Substitutions in an antibody Fv against a Micrococcaceae Hpt domain-containing protein

The target is an Hpt domain-containing protein from Micrococcaceae, possibly a single domain of it.

Target sequence (residues carry no prefix): MHLVGFGTKLDTAPIRKLAEDLSAEAALRFVDDYLGMLPGRLKRILRAVDQEDAKVALDALLSLRVTSSMSGALDTAASCRELESLVRAGHFAQARAEATRLSTELHYLQDAAPDVLQRARDELSRTSWN

Starting Fv (H: marks the heavy chain and L: the light, each numbered sequentially): VH: QVQLVQSGAEMKKPGSSVKVSCKASGGTFENYKLDWVRQAPGQGLEWMGGIWTDIGTAKYAEKFQGRLTITADRATNTAYMELSSLRFEDTAIYYCARIEFIDLWPVGYNYWGQGTLVTVSS VL: DIVMTQSPLSLPVTPGEPASISCRSNQSNLFKYDEQPGNWYLQRPGQSPQVLIYFTDFRGPGVPDRFSGSGSGTDFTLKISRVEAEDVGVYYCMQYYRGPRTFGPGTKVDIK

Predicted complex (target, then binder):
């Protein structure tokens, strides 16, 4: 079963880059905010796809994709890119199916948010940051 | 279309354990979150914990940590909760409830079992 | 430590009247995110709860459009535009913040 680590782990390279560019505290705050904003971002995507509003859907997907990449949620970022492609092509039935799959993944990530944050904190505390 | 059918009522003594089952029919059990919620007589709803049935990961409310175990059997589409060291205040109706993923955000319990009354008395 | 409150706790109604139930979370950082999942459930006498509203304002499957939800920040509202006899029961709000679920104490809606 590969799903167990999938939605509960962040790739460490993006948060390390954030910590190098800003600080460990700023990187952790970014991940905390990312996790806290997931429900609202997902809601906007689902509504826009259901209403077949490509402009709103693409804007919402861009917001989620960029923040997912920066937080290390790379599979979520990839899912957003797939959805963007379907929406641009006007394939809203397929987009709904992919959005439902994204919903499942993000709900799992939300359940795991305390563990995800602790793991990020442990990762950044193992080394000195400037 | 999905139905959650729970095991029958239980009479238990303080200090014993109870195991309640929740069987899903009319759909798949995979990749869903199934939670347990209880309701003491005349009281409101209280979340106890839940399980992601595909991966078997369970989470528990802090007050039940150490005496609550939640499991799932994918082969039979059945989830279980077992509550040990029963006390009088554990007398309640125990519900299983399933988060359903549809075209909209899936944080609601769309399907509830019929409830299982567990009475703890001496 | 998340506490949900509801107002009122008891709401006698006359069929045909509108009704409104408020719910508030004590989680102070909700304003930061704007979007909190606020859910509403109805438990009719002798029955299991059923979802009415999820994610603040999405109606559950088969829920009549006389039920509507709204909210922002820590505050959520359920409205019934015209109460019917079948609407009696206890209404619970629920929220989660990163996994754990917390229910409000319930609002009992009864016919006067």

Nothing here was tested in an assay: all structures and effects on binding are model predictions.

1. L:D57W/L:F58E is predicted to be deleterious relative to the starting design. In CDR-L2, L:Asp57 forms salt bridges with the target's Lys43 and Arg47, and L:Phe58 packs against both. The candidate cannot be placed confidently on the target, so its own contacts are unknown. Moving the acid one position along may disrupt both the charge pairing and the packing.

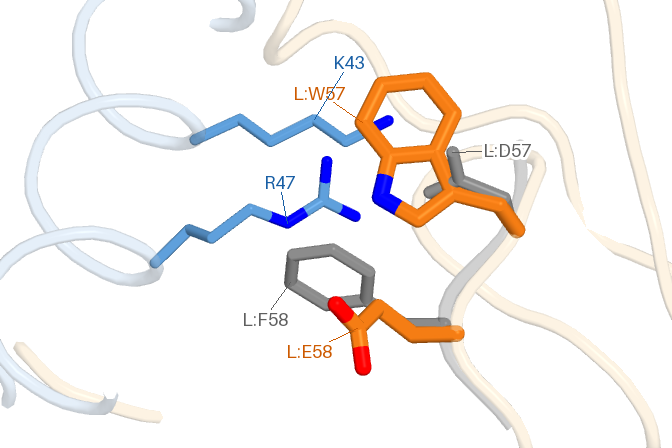
L:D57W/L:F58E overlaid on the earlier pose near Lys43 and Arg47, with old side chains gray, new ones orange and target residues blue. The close-ups each come from a single predicted structure, whose polar contacts are dashed; the text goes by what most predictions agree on, which may be fewer bonds.

2. H:K59Y/L:F58D scores below the running best, still the starting design. Tyrosine cannot reproduce the salt bridge from H:Lys59 in CDR-H2 to Asp115, and aspartate removes the ring lying against Lys43 and Arg47. No reliable binding mode emerges. An extra acid near basic residues looks attractive, but does not rescue this pair.

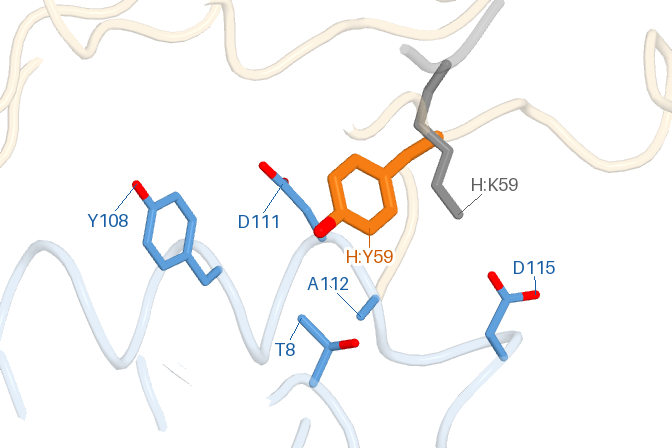
H:K59Y with target residues including Asp111, Ala112 and Asp115.

3. With L:T56P/L:Y96R, predicted affinity decreases. L:Thr56 in CDR-L2 only grazes Lys43, and L:Tyr96 in CDR-L3 only grazes His107 and Gln110. Such light contacts do not explain the loss, and the candidate's placement is uncertain. Proline's restricted backbone or the added charge might disturb the loops themselves.

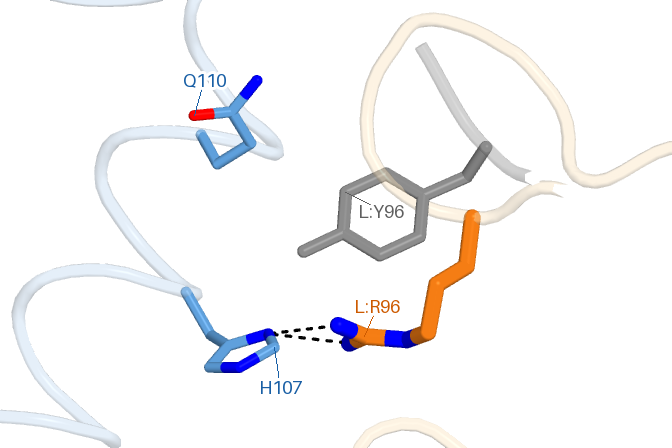
L:Y96R beside His107 and Gln110.

4. H:D54L/H:I55M/H:F101I/L:F55A gives a predicted loss. In the running best, H:Asp54 brushes Leu3, H:Ile55 rests on Tyr108, H:Phe101 in CDR-H3 covers Thr104 and His107, and L:Phe55 packs against Lys43, with a backbone hydrogen bond to it. The candidate has no trustworthy pose. Removing two aromatic rings may cost packing, but no single substitution can be blamed.

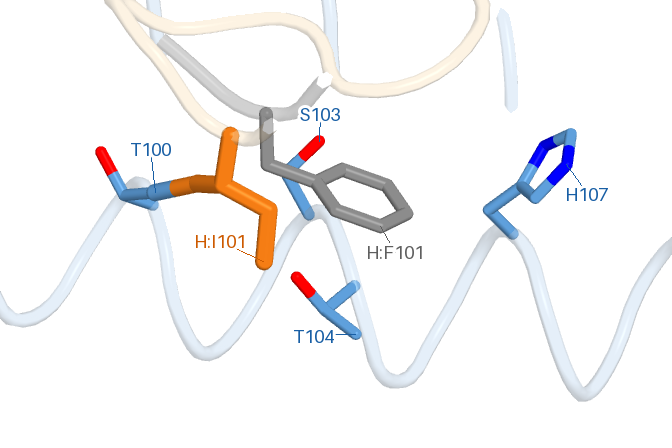
H:F101I with Thr100, Ser103, Thr104 and His107.

5. Predicted binding is weaker for H:D54W/H:W105L. The first substitution puts a bulky ring where H:Asp54 hardly reaches Leu3; the second shrinks H:Trp105, which packs against Leu46 from CDR-H3. The resulting complex is too uncertain to read. Leucine is also hydrophobic, but may not fill the space that tryptophan occupies.

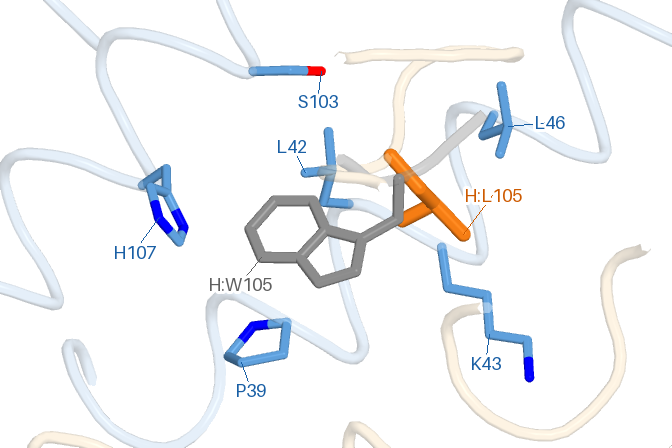
H:W105L among target residues including Lys43, Leu46 and Ser103.

6. H:K33Y/H:W52M is predicted to be deleterious. Both original residues engage Asp111: H:Lys33 in CDR-H1 through a salt bridge, and H:Trp52 in CDR-H2 through a hydrogen bond, while also packing on Thr104, His107 and Tyr108. The candidate finds no dependable placement. Tyrosine lacks the charge and methionine lacks the ring and its hydrogen-bond donor, so Asp111 probably loses two well-matched partners.

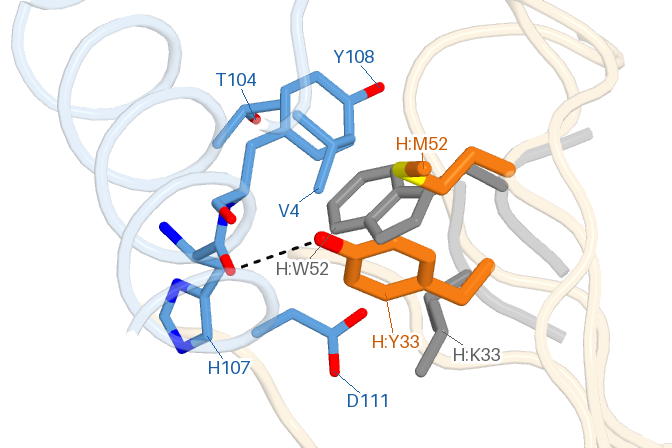
H:K33Y/H:W52M near Thr104, His107, Tyr108 and Asp111.

7. H:D54I/H:I55V/L:L30V/L:F58K scores below the running best. The heavy-chain substitutions alter a faint contact with Leu3 and the packing on Tyr108, while L:Leu30 has no consistent target contact. Lysine at L:58 replaces a packing ring with a positive charge beside Lys43 and Arg47. Repulsion is plausible, though the unresolved pose and simultaneous changes leave the cause open.

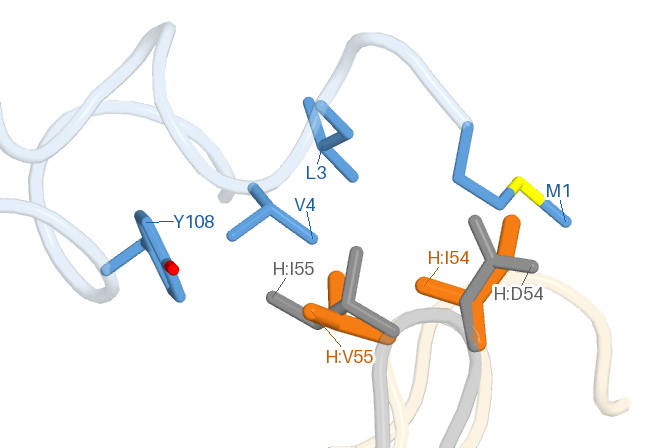
H:D54I/H:I55V overlaid on the earlier pose with Met1, Leu3, Val4 and Tyr108.

8. Predicted affinity falls with H:K33H/H:P106R. Histidine is shorter than lysine and mostly uncharged at neutral pH, making it a poor replacement in the salt bridge to Asp111. H:Pro106 packs against Ser103 and may help shape CDR-H3, roles that a long, flexible arginine is unlikely to fill. These are inferences, since the candidate's binding mode is unclear.

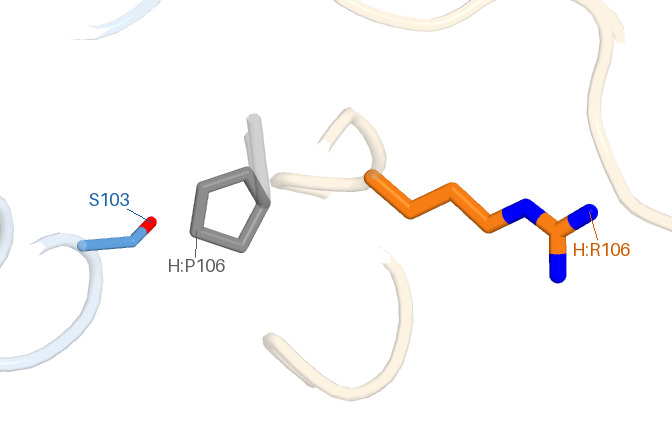
H:P106R next to Ser103.

9. H:I99L/H:W105F/L:D57N/L:G99H brings a predicted loss. H:Ile99 lightly touches His107, and L:Gly99 lightly touches Gln110 and Asp111. The firmer contacts at stake are H:Trp105 on Leu46 and the salt bridges from L:Asp57 to Lys43 and Arg47. No convincing pose results. Even conservative substitutions remove something: phenylalanine offers less surface than tryptophan, and asparagine keeps aspartate's shape without its charge.

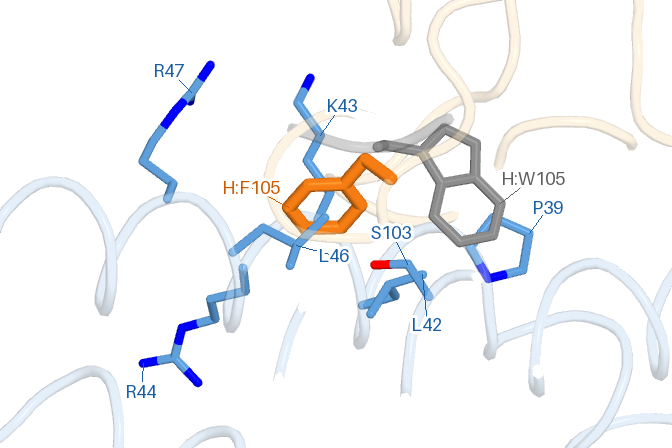
H:W105F overlaid on the earlier pose with target residues including Lys43, Leu46 and Arg47.

10. H:D54E/H:I55V/H:T57S/L:Q36L gives a large predicted gain and becomes the running best. Where aspartate scarcely met Leu3, H:Glu54 hydrogen-bonds to its backbone and packs against Val4. H:Val55 keeps the Tyr108 contact and adds Leu3. H:Ser57 loses threonine's faint touch on Tyr108, L:Leu36 newly grazes Gly36, and the unchanged H:Leu104 gains packing against Asp50.

Glutamate's extra methylene plausibly lets CDR-H2 reach the target's N-terminal loop with a hydrogen-bond acceptor, which the hydrophobic replacements at H:54 could not supply. Its contribution is not isolated, however. H:I55V also appeared in candidate 7, so it does not ensure a gain.

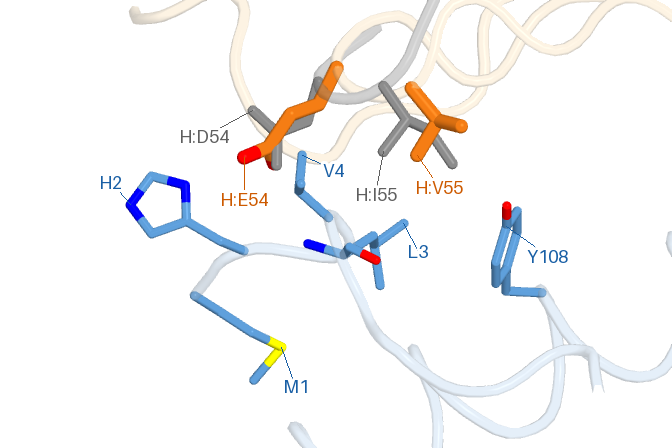
H:D54E/H:I55V with Met1, His2, Leu3, Val4 and Tyr108.

11. H:D103S/L:L36Y/L:F58L/L:R98N scores far below the new running best. L:Arg98 in CDR-L3 makes a salt bridge with Asp32, hydrogen-bonds to its backbone and packs on Ala113; asparagine has neither the charge nor the reach. The candidate also removes the L:Phe58 ring from Lys43 and Arg47, enlarges L:Leu36 beside Gly36, and changes H:Asp103, whose backbone bonds to Thr100. With no credible pose, the cost cannot be divided among them.

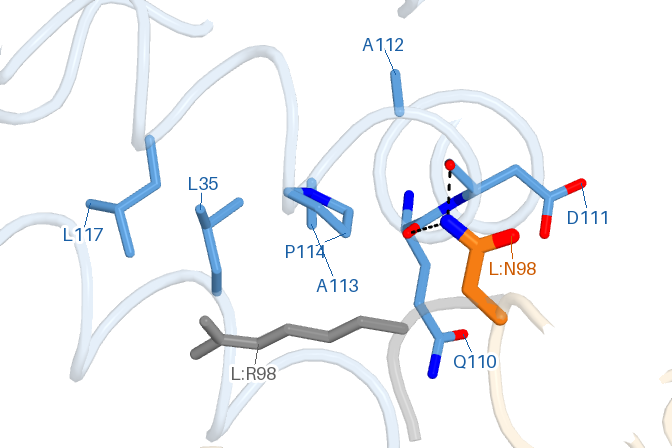
L:R98N with target residues including Leu35, Asp111 and Ala113.

12. H:T53P/H:I102L is predicted to be beneficial and is carried forward as the running best. Position H:53 has no steady target contact before or after, and H:Leu102 only skims Thr100, as isoleucine did. The changes appear elsewhere: H:Ser57 packs on Tyr108 and L:Gly99 forms a backbone-to-backbone hydrogen bond with Gln110, while L:Glu35 loses its packing on Gly40. Direct contacts do not account for the gain; proline may favor a useful CDR-H2 conformation, or leucine may adjust CDR-H3.

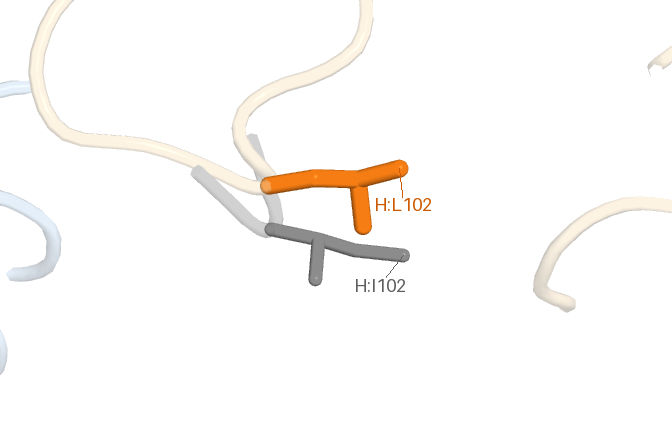
H:I102L, with no target residue close enough to be drawn.

13. Predicted binding is much weaker with H:V55I/L:F58L. H:Val55 now nestles against Leu3, Val4 and Tyr108, and L:Phe58 against Lys43. The candidate's position on the target is poorly defined. Isoleucine was accommodated in the starting design, but its extra carbon may crowd the N-terminal loop now that CDR-H2 engages it. Losing the phenylalanine ring is an equally possible cause.

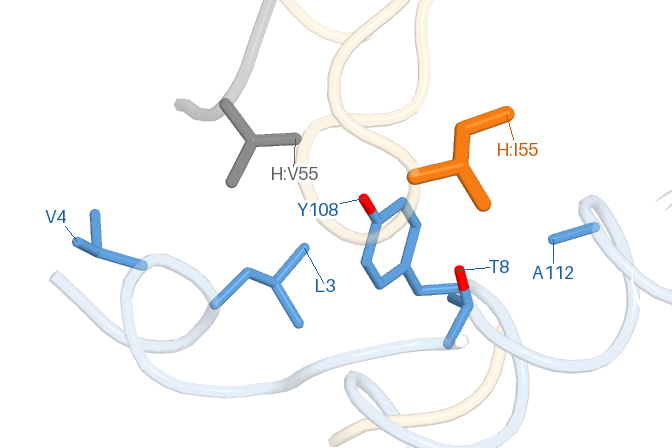
H:V55I overlaid on the earlier pose with target residues including Leu3, Val4 and Tyr108.

14. H:K59I/H:F101N is predicted to be roughly neutral and is not kept. H:Ile59 packs on Asp111, replacing lysine's Ala112 contact and Asp115 salt bridge. H:Asn101 merely brushes Thr100 and Thr104, where phenylalanine covered Ser103, Thr104 and His107. Contacts from H:Glu54 to the Leu3 backbone, H:Leu104 to Ala99 and H:Trp105 to Arg47 also disappear.

The light chain appears to compensate: L:Tyr96 packs on His107 and hydrogen-bonds to the Asp111 backbone, and L:Arg101 hydrogen-bonds to His107. Neither H:Lys59 nor H:Phe101 therefore seems indispensable here, a reason not to blame them alone for the losses in candidates 2 and 4.

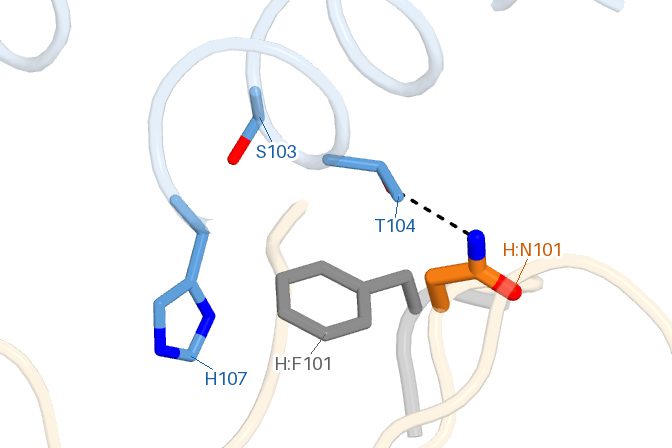
H:F101N with Ser103, Thr104 and His107.

15. L:E35P/L:R98L causes a large predicted loss. L:Glu35 in CDR-L1 forms a salt bridge with Lys43, while L:Arg98 pairs with Asp32, bonds to its backbone and packs against it and Leu35. The candidate settles into no clear binding mode. Leucine could retain some packing, but neither replacement is charged, so the loss of two salt bridges is a likely explanation.

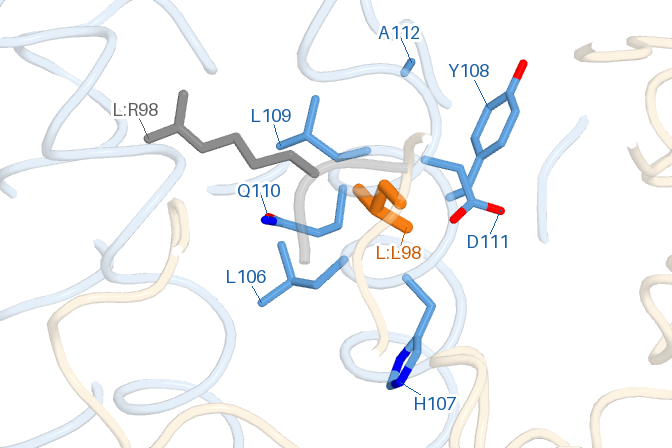
L:R98L overlaid on the earlier pose with target residues including His107, Gln110 and Asp111.

16. Predicted affinity decreases sharply with H:E54D/L:F55K/L:F58L/L:Y97K. H:Glu54 packs against Met1, Leu3 and Val4 and hydrogen-bonds to the backbones of His2 and Leu3, which the shorter aspartate may fail to reach. The light chain gives up two rings on Lys43 and the contact from L:Tyr97 to Gly36, and gains a potentially repulsive lysine at L:55. The pose is unreliable, so this is no clean test of glutamate against aspartate.

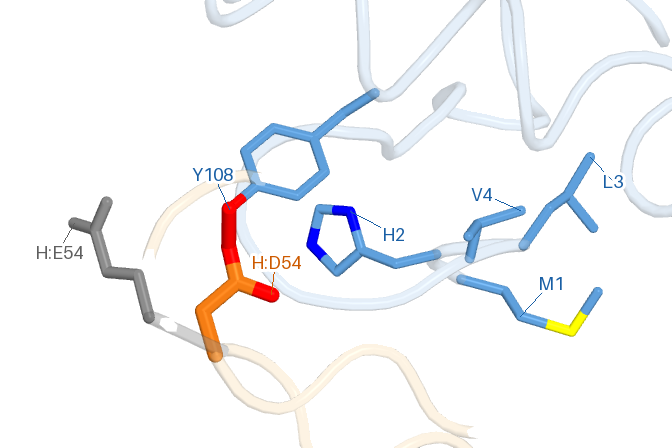
H:E54D with Met1, His2, Leu3, Val4 and Tyr108.

17. H:F101D/H:D103I/L:T56V/L:F58A scores far below the running best. Isoleucine cannot keep the salt bridge that H:Asp103 now makes with Arg96, alanine strips away the L:Phe58 packing on Lys43, and L:Thr56 has only a marginal Lys43 contact to lose. No well-supported pose is found. Since asparagine was tolerated at H:101 in candidate 14, the new charge beside Ser103, Thr104 and His107, or the accompanying substitutions, may matter more than the missing ring there.

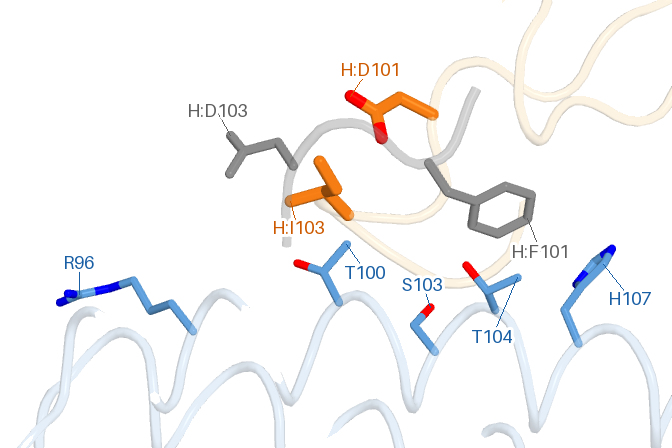
H:F101D/H:D103I with Arg96, Thr100, Ser103, Thr104 and His107.

The best design overall is candidate 12, which carries H:T53P/H:D54E/H:I55V/H:T57S/H:I102L/L:Q36L. Its predicted binding is much stronger than that of the starting design, and its interface is modelled with moderate confidence.

Final Fv: VH: QVQLVQSGAEMKKPGSSVKVSCKASGGTFENYKLDWVRQAPGQGLEWMGGIWPEVGSAKYAEKFQGRLTITADRATNTAYMELSSLRFEDTAIYYCARIEFLDLWPVGYNYWGQGTLVTVSS VL: DIVMTQSPLSLPVTPGEPASISCRSNQSNLFKYDELPGNWYLQRPGQSPQVLIYFTDFRGPGVPDRFSGSGSGTDFTLKISRVEAEDVGVYYCMQYYRGPRTFGPGTKVDIK

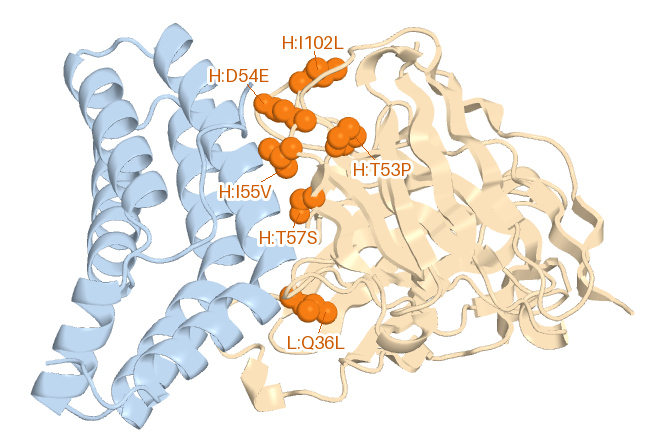
The final complex, with the target pale blue, the binder pale orange and side chains that differ from the start as orange spheres.

The predictions favor a binder that matches the charges on this target's helices. Basic side chains meet its acids: H:Lys33 and L:Arg101 at Asp111, L:Arg98 at Asp32, and L:Lys32 at Asp33. Acidic side chains meet its bases: L:Glu35 and L:Asp57 at Lys43, and H:Asp103 at Arg96.

Large aromatic and hydrophobic residues supply the packing. H:Trp52 covers His107, Tyr108 and Asp111; H:Leu104 and H:Trp105 lie against Leu46, with the tryptophan hydrogen-bonding to Asp50; L:Tyr33 covers Gly36 and Met37; and L:Phe55 and L:Phe58 pack against Lys43. At the N-terminal loop, the favored arrangement is a long hydrogen-bond acceptor at H:54 beside a compact valine at H:55, with proline at H:53 and leucine at H:102 possibly helping indirectly. H:59 and H:101 show some latitude.

The predictions argue against removing the charge at H:33, L:57 or L:98, shrinking either tryptophan, placing a hydrophobic residue at H:54, or replacing L:Phe58, which was changed only in candidates with predicted losses. Every substitution was made alongside others, so these preferences are inferred from combinations and remain to be tested singly.